Researcher: The target is a YlbF family regulator from Gemmatimonadota: MINEKALELGRLIGQTEDHKALQRAREALDEASEVRAQMQRIEVLSERIEQQVREQKDPPKELTDEYEQLLASIQAHPRYQQVVAAQANFEKLMLKVNEHIVQGMKQGAESPIIIPG

The starting nanobody, numbered sequentially like the target, is: QVQLQESGGGLVQAGGSLTLSCAVSGLRLLILNMGWFRQAPGKEREFVAAIELLGGITYYTDSVKGRFTISRDNAKNTVFLQMNSLKPEDTAVYYCAAGLSPKYDPETLEERVLYWGQGTQVTVSS

Predicted structure:
Amino acid sequence: MINEKALELGRLIGQTEDHKALQRAREALDEASEVRAQMQRIEVLSERIEQQVREQKDPPKELTDEYEQLLASIQAHPRYQQVVAAQANFEKLMLKVNEHIVQGMKQGAESPIIIPG
Amino acid sequence: QVQLQESGGGLVQAGGSLTLSCAVSGLRLLILNMGWFRQAPGKEREFVAAIELLGGITYYTDSVKGRFTISRDNAKNTVFLQMNSLKPEDTAVYYCAAGLSPKYDPETLEERVLYWGQGTQVTVSS
């Protein structure tokens, strides 16, 4: 019963424009070949920086500078900006959903029987 | 130095809710992946949820899908785990985790964690 209602809620959330816009923005960002190349380079740099940190060394400045430059370039990308905006809208929706879940749990604690629809 | 500071743990009745938070300080600009792991008594630490900080894509282990939500604040200094419909099986020490990888990879996620929090106890009673 509770699992069925959770799936129903998930389907409704998935049908919202907020969720659809977020998914479209994420797909558009992933399709940008320049962002994919920058992401691949960041992954390589992250592995090298991680190795330095695990060895308790300061990573070379050149590595961290390139890492930060790539990150700044991705964050300035128009498709990344679209994801940020769409994510903010979806987070607002999920906050409202969570508020109603919490309210429902409070009502359930005061009333021990909920008749399924 | 990057430091992770968890809060929000505690004792709650089954069916209840808790919100965990993890505040990041130090060299935060290099962190691109954050998440939560948990370890129950006598068990191995297990993945719970993660968020890619570029793009905001989230991931969950199957046992928490639909009940737990990972999110971040507007300033991106804090990551949250909203836990609803808690079960006794969710009882564990919950650890905040952070790494530099821009993308989630389930095969390497735990090995790529670079910073761990101290852990916060969540106890769900019947």

Modeller: All structures and outcomes here come from computation rather than experiment.

Researcher: In the first trial, is binding lost with P102S/L114Y?

Modeller: Yes, predicted binding declines. In the binder's CDR3, Pro102 rests against the target's Met39, Ile42 and Glu43, and Leu114 against its Glu50, Val53 and Arg54. The variant cannot be placed reliably. Serine may loosen the loop, or tyrosine may crowd the target's helix.

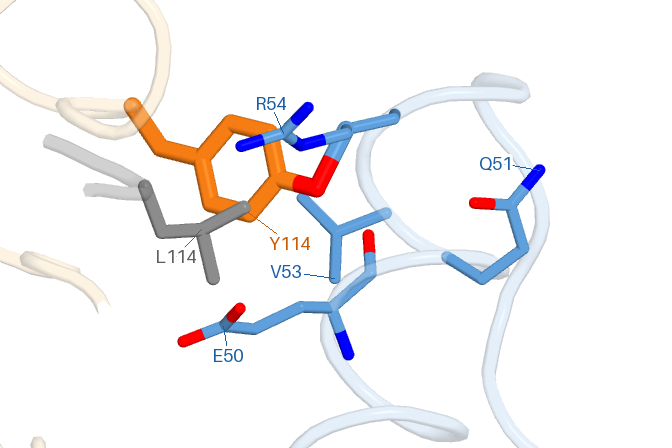
L114Y beside target Glu50, Val53 and Arg54, with the old side chain gray, the new one orange and target residues blue. These views use one predicted model apiece and draw its polar contacts as dashes; the text goes by what most predictions agree on, which may be fewer bonds.

Researcher: Is L30H/L32R likely to be harmful?

Modeller: Yes, likely harmful. Both CDR1 leucines lie against the target's Tyr67, with Leu30 adding a backbone hydrogen bond to it and Leu32 reaching target Leu71. No dependable pose emerges, perhaps because polar replacements suit this greasy patch poorly.

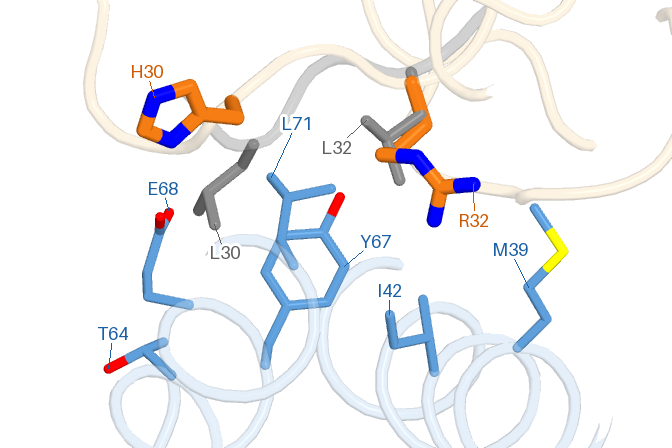
L30H/L32R near target Tyr67, Glu68 and Leu71.

Researcher: Is T58V/E111A predicted to bind more strongly or more weakly?

Modeller: Neither; about equal. Binder position 58, in CDR2, makes no lasting contact either way. In CDR3, Glu111 hydrogen-bonds to target Arg54 through its backbone, which alanine also does, so the acid seems dispensable. The starting design remains the running best.

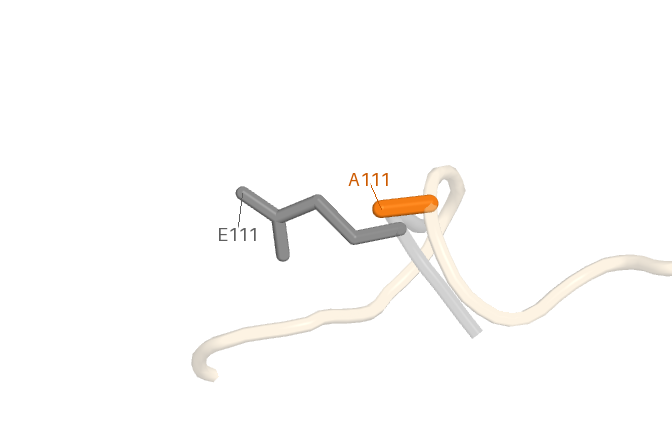
E111A, with no target residue close enough to draw.

Researcher: Assume I57E/L100D were introduced. Is binding predicted to drop?

Modeller: Yes, sharply. The binder's Ile57 touches target Arg26, while its Leu100 nestles against target Ser46, Ile49 and Glu50. The variant finds no convincing pose. Aspartate would remove hydrophobic surface and put negative charge near Glu50, a plausible cause, though I57E may contribute.

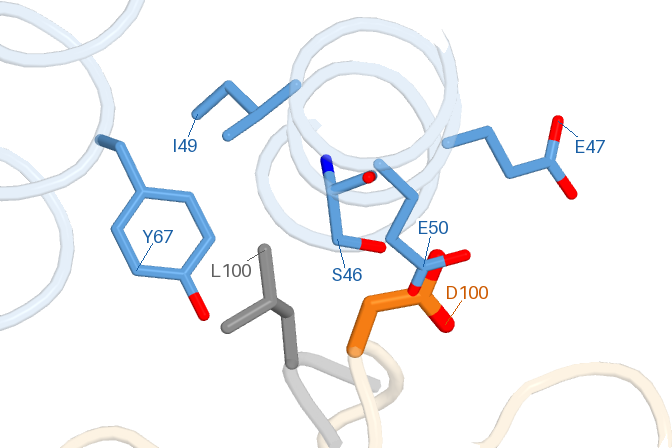
L100D laid onto the earlier design's pose, near target Ser46, Ile49, Glu50 and Tyr67.

Researcher: Does L29S/L114A gain or lose affinity?

Modeller: It gains predicted affinity and becomes the running best. The binder's Leu29, in CDR1, has no lasting contact, whereas serine hydrogen-bonds to target Glu68, and neighbouring Leu30 now reaches target Thr64. Ala114 only grazes the target's Glu50 and Val53, and binder Val113 loses its backbone bond to Arg54. The CDR1 gains may outweigh those losses.

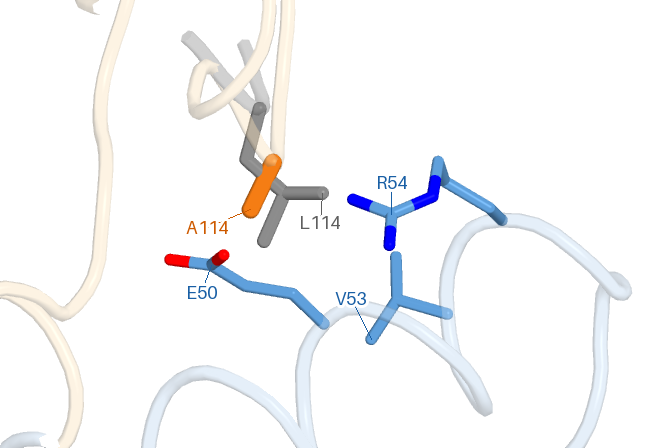
L114A beside target Glu50, Val53 and Arg54.

Researcher: What happens to binding with S101Y/Y115F?

Modeller: Predicted binding decreases. The binder's Ser101, in CDR3, hydrogen-bonds to target Glu43, which tyrosine merely brushes. Phe115 keeps Tyr115's contact with target Val53, so the lost bond is the likelier cause.

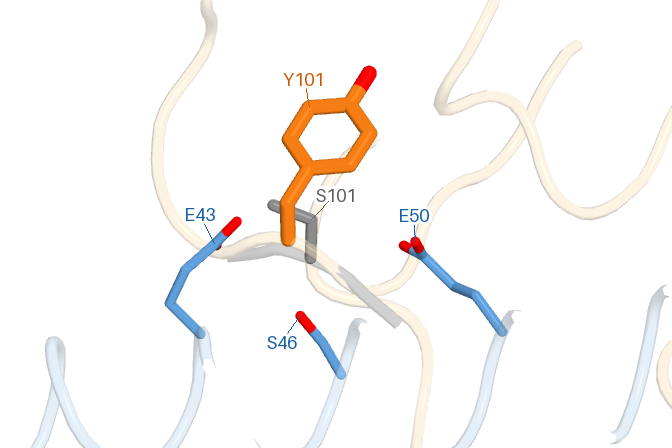
S101Y near target Glu43, Ser46 and Glu50.

Researcher: Is binding lost with S101L/E111Y?

Modeller: Yes, predicted binding declines steeply, and the pose becomes uncertain. Leucine cannot replace the binder serine's bond to target Glu43, while binder Glu111 has little contact to lose. This again suggests a small polar residue suits position 101, although tyrosine at 111 could also interfere.

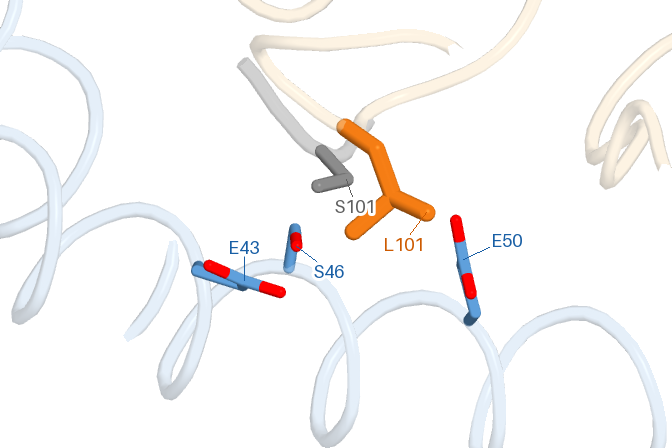
S101L near target Glu43, Ser46 and Glu50.

Researcher: Is L32W/R112K likely to be harmful?

Modeller: Yes, likely very harmful. The binder's Arg112, in CDR3, forms salt bridges with target Glu43 and Glu50 and hydrogen-bonds to Ser46. The variant has no reliable pose. Lysine keeps the charge but lacks arginine's broad hydrogen-bonding head, and tryptophan may not fit against target Tyr67 and Leu71.

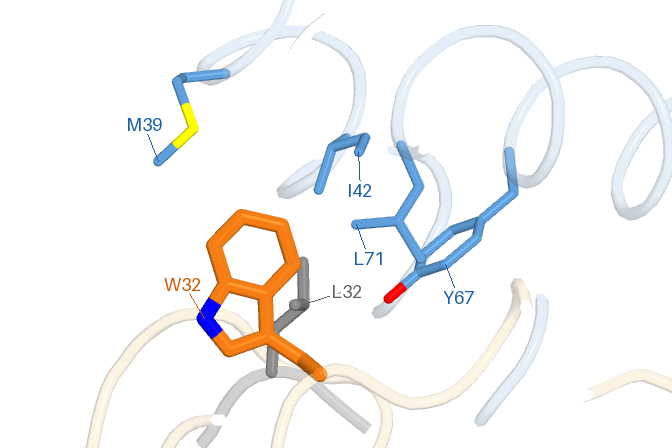
L32W near target Met39, Ile42, Tyr67 and Leu71.

Researcher: Is predicted binding stronger or weaker with G55R/G56D?

Modeller: Neither; about equal. In CDR2, Arg55 keeps glycine's backbone bond to target Arg26 and adds a salt bridge to target Asp30. Asp56 gains a backbone bond to Arg26 and leans on target Gln87. The cost of stripping water from these charges may offset the gains. Neither mutation is kept.

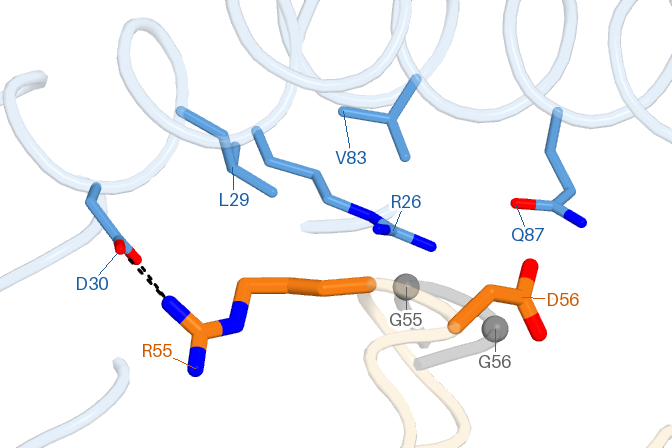
G55R/G56D near target Arg26, Asp30 and Gln87.

Researcher: Assume L54I/Y115W were introduced. Is binding predicted to drop?

Modeller: No, it is predicted to stay level. The binder's Ile54, in CDR2, keeps leucine's contacts with target Met39, Leu71 and Tyr80 and adds Ile74. Trp115 still meets target Val53. Both swaps preserve the side chain's character, and the running best stands.

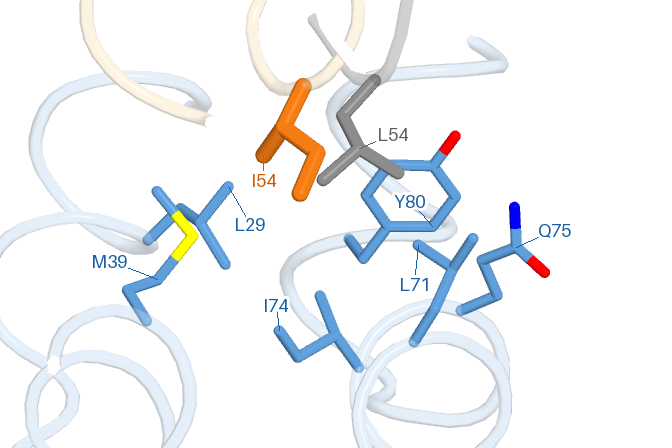
L54I among target Met39, Leu71, Ile74 and Tyr80.

Researcher: Does G55L/I57L gain or lose affinity?

Modeller: It gains predicted affinity, and both mutations carry forward. The binder's Leu55 trades glycine's backbone bond to target Arg26 for packing against Tyr80. Binder position 57 lets go of Arg26, Leu54 leaves target Leu71, and Lys103 reaches target Glu43. Covering the aromatic ring may be worth more than the lost contacts.

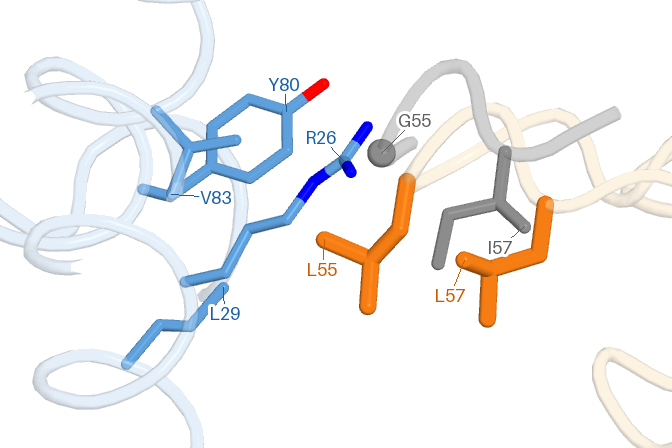
G55L/I57L near target Arg26, Leu29, Tyr80 and Val83.

Researcher: What happens to binding with L32P/P102V?

Modeller: Predicted binding decreases greatly. The binder's Pro32 scarcely reaches target Tyr67 and Leu71, and nearby Leu30 loses its hold on Thr64 and Tyr67, suggesting that proline distorts CDR1. Binder Val102 keeps target Met39, loses Ile42 and gains a backbone bond to Glu43.

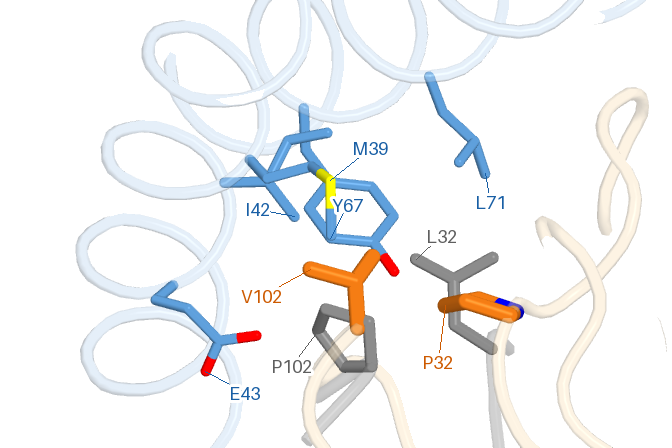
L32P/P102V near target Met39, Glu43, Tyr67 and Leu71.

Researcher: Is binding lost with L30K/L54M?

Modeller: Yes, predicted binding falls heavily, leaving no trustworthy pose. The binder's Leu30 sits on target Thr64 and Tyr67, and its Leu54 on Met39, Ile74 and Tyr80. Methionine is the milder swap, so I suspect lysine's charge, but the two are not separated.

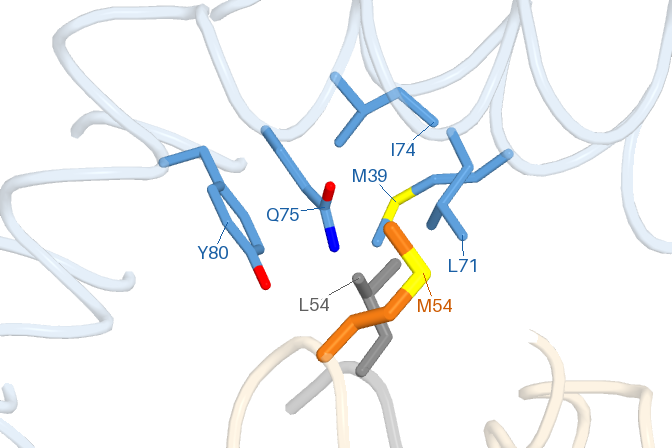
L54M among target Met39, Leu71, Ile74 and Tyr80.

Researcher: Is L32D/R112K likely to be harmful?

Modeller: Yes, likely very harmful, with no settled pose. Aspartate would put charge against the target's Tyr67 and Leu71, and lysine again replaces the arginine bridging its glutamates. Either could be responsible.

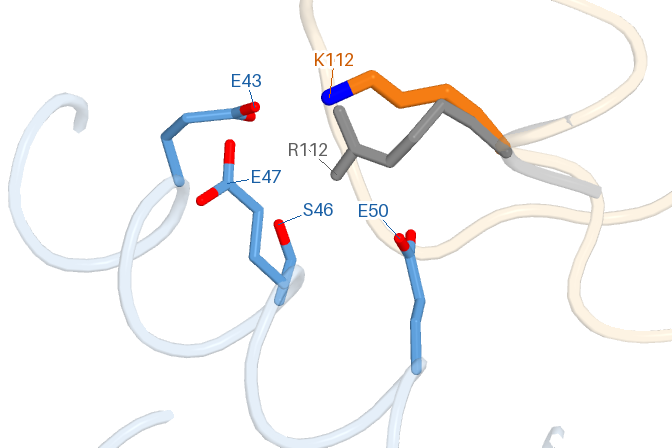
R112K laid onto the earlier design's pose, near target Glu43, Ser46, Glu47 and Glu50.

Researcher: Is predicted binding stronger or weaker with L32I/R112T?

Modeller: Much weaker, and the pose is again unreliable. Isoleucine keeps binder position 32 hydrophobic, whereas threonine cannot form salt bridges with target Glu43 and Glu50. That points to Arg112, although it never changes without Leu32.

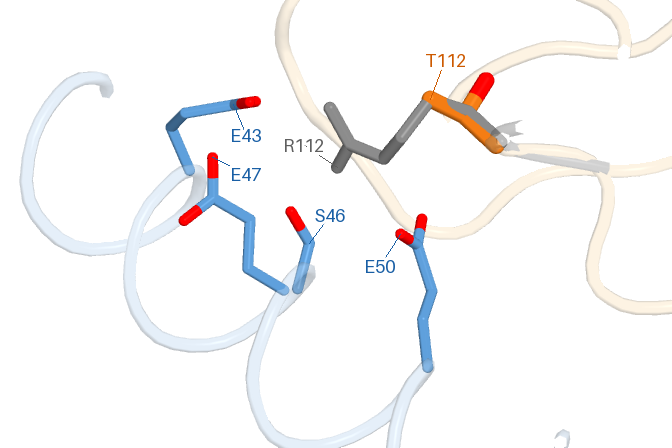
R112T laid onto the earlier design's pose, near target Glu43, Ser46, Glu47 and Glu50.

Researcher: Assume L30I/V113M were introduced. Is binding predicted to drop?

Modeller: No, it is predicted to rise, giving a new running best. The binder's Ile30 keeps leucine's contacts with target Thr64 and Tyr67, and position 113 stays clear of the target. Binder Leu27 now reaches Thr64, and Leu100's backbone takes over from Arg112 in bonding to target Ser46. The loops may settle better, but the contacts don't clearly explain the gain.

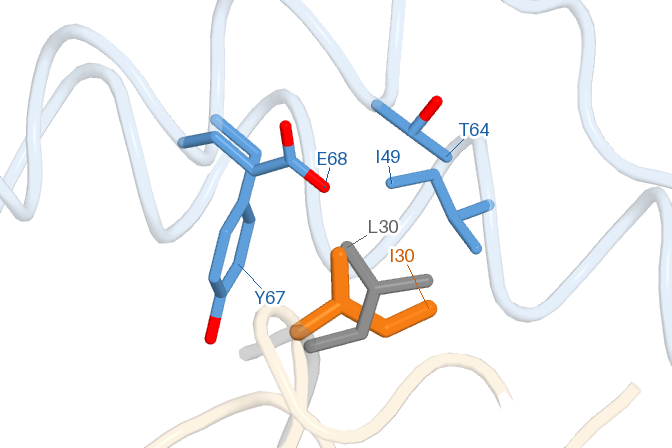
L30I near target Thr64, Tyr67 and Glu68.

Researcher: Does P102V/K103Y gain or lose affinity?

Modeller: It loses predicted affinity. The binder's Val102 keeps target Met39 and adds a backbone bond to Glu43, while Tyr103 touches both. Binder Leu100's bond to target Ser46 passes back to Arg112. Losing proline's rigidity, or lysine's charge beside Glu43, may outweigh the added contacts.

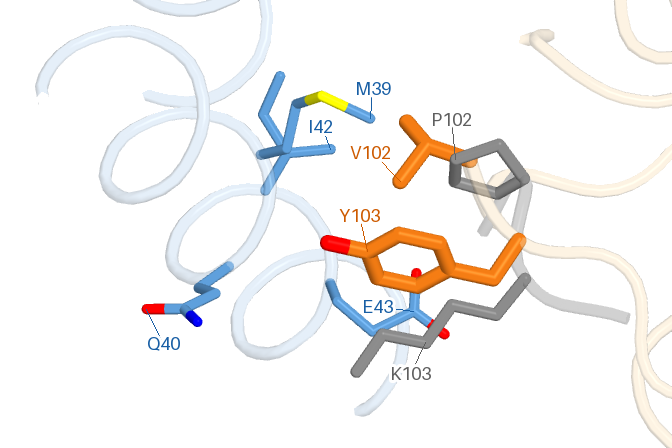
P102V/K103Y near target Met39, Ile42 and Glu43.

Researcher: Which design is best overall?

Modeller: The one carrying L29S/L30I/G55L/I57L/V113M/L114A. It is predicted to bind far better than the start, with moderate confidence in its interface: QVQLQESGGGLVQAGGSLTLSCAVSGLRSIILNMGWFRQAPGKEREFVAAIELLLGLTYYTDSVKGRFTISRDNAKNTVFLQMNSLKPEDTAVYYCAAGLSPKYDPETLEERMAYWGQGTQVTVSS

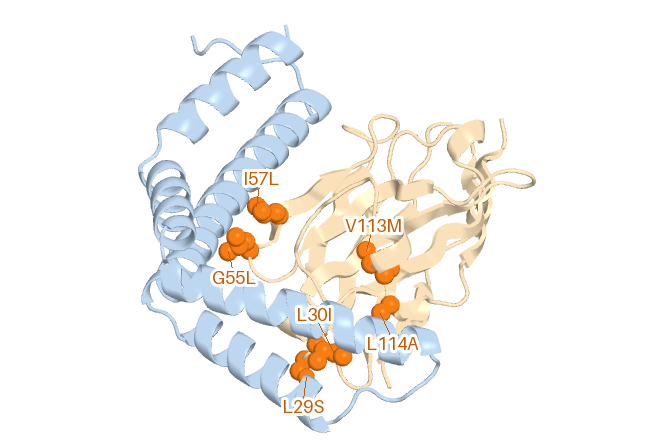
The final complex, with the target pale blue, the binder pale orange and side chains differing from the start as orange spheres.

Researcher: What does this target want from a binder?

Modeller: The predictions favor aliphatic side chains on its hydrophobic helical surface: binder Ile30 and Leu32 against target Tyr67 and Leu71, Leu54 and Leu55 around Tyr80, and Leu100 against Ile49 and Tyr67. For the target's glutamates, they favor small hydrogen-bond donors and positive charge: binder Ser29 at Glu68, Ser101 and Lys103 at Glu43, and Arg112 bridging Glu43 and Glu50. Binder Pro102 seems worth keeping against target Met39, and an aromatic residue at 115 suits target Val53.

They disfavor charge at binder positions 30, 32 and 100, proline or tryptophan at 32, bulk at 101 and replacing Arg112. Because the mutations come in pairs, each single-position preference remains an inference.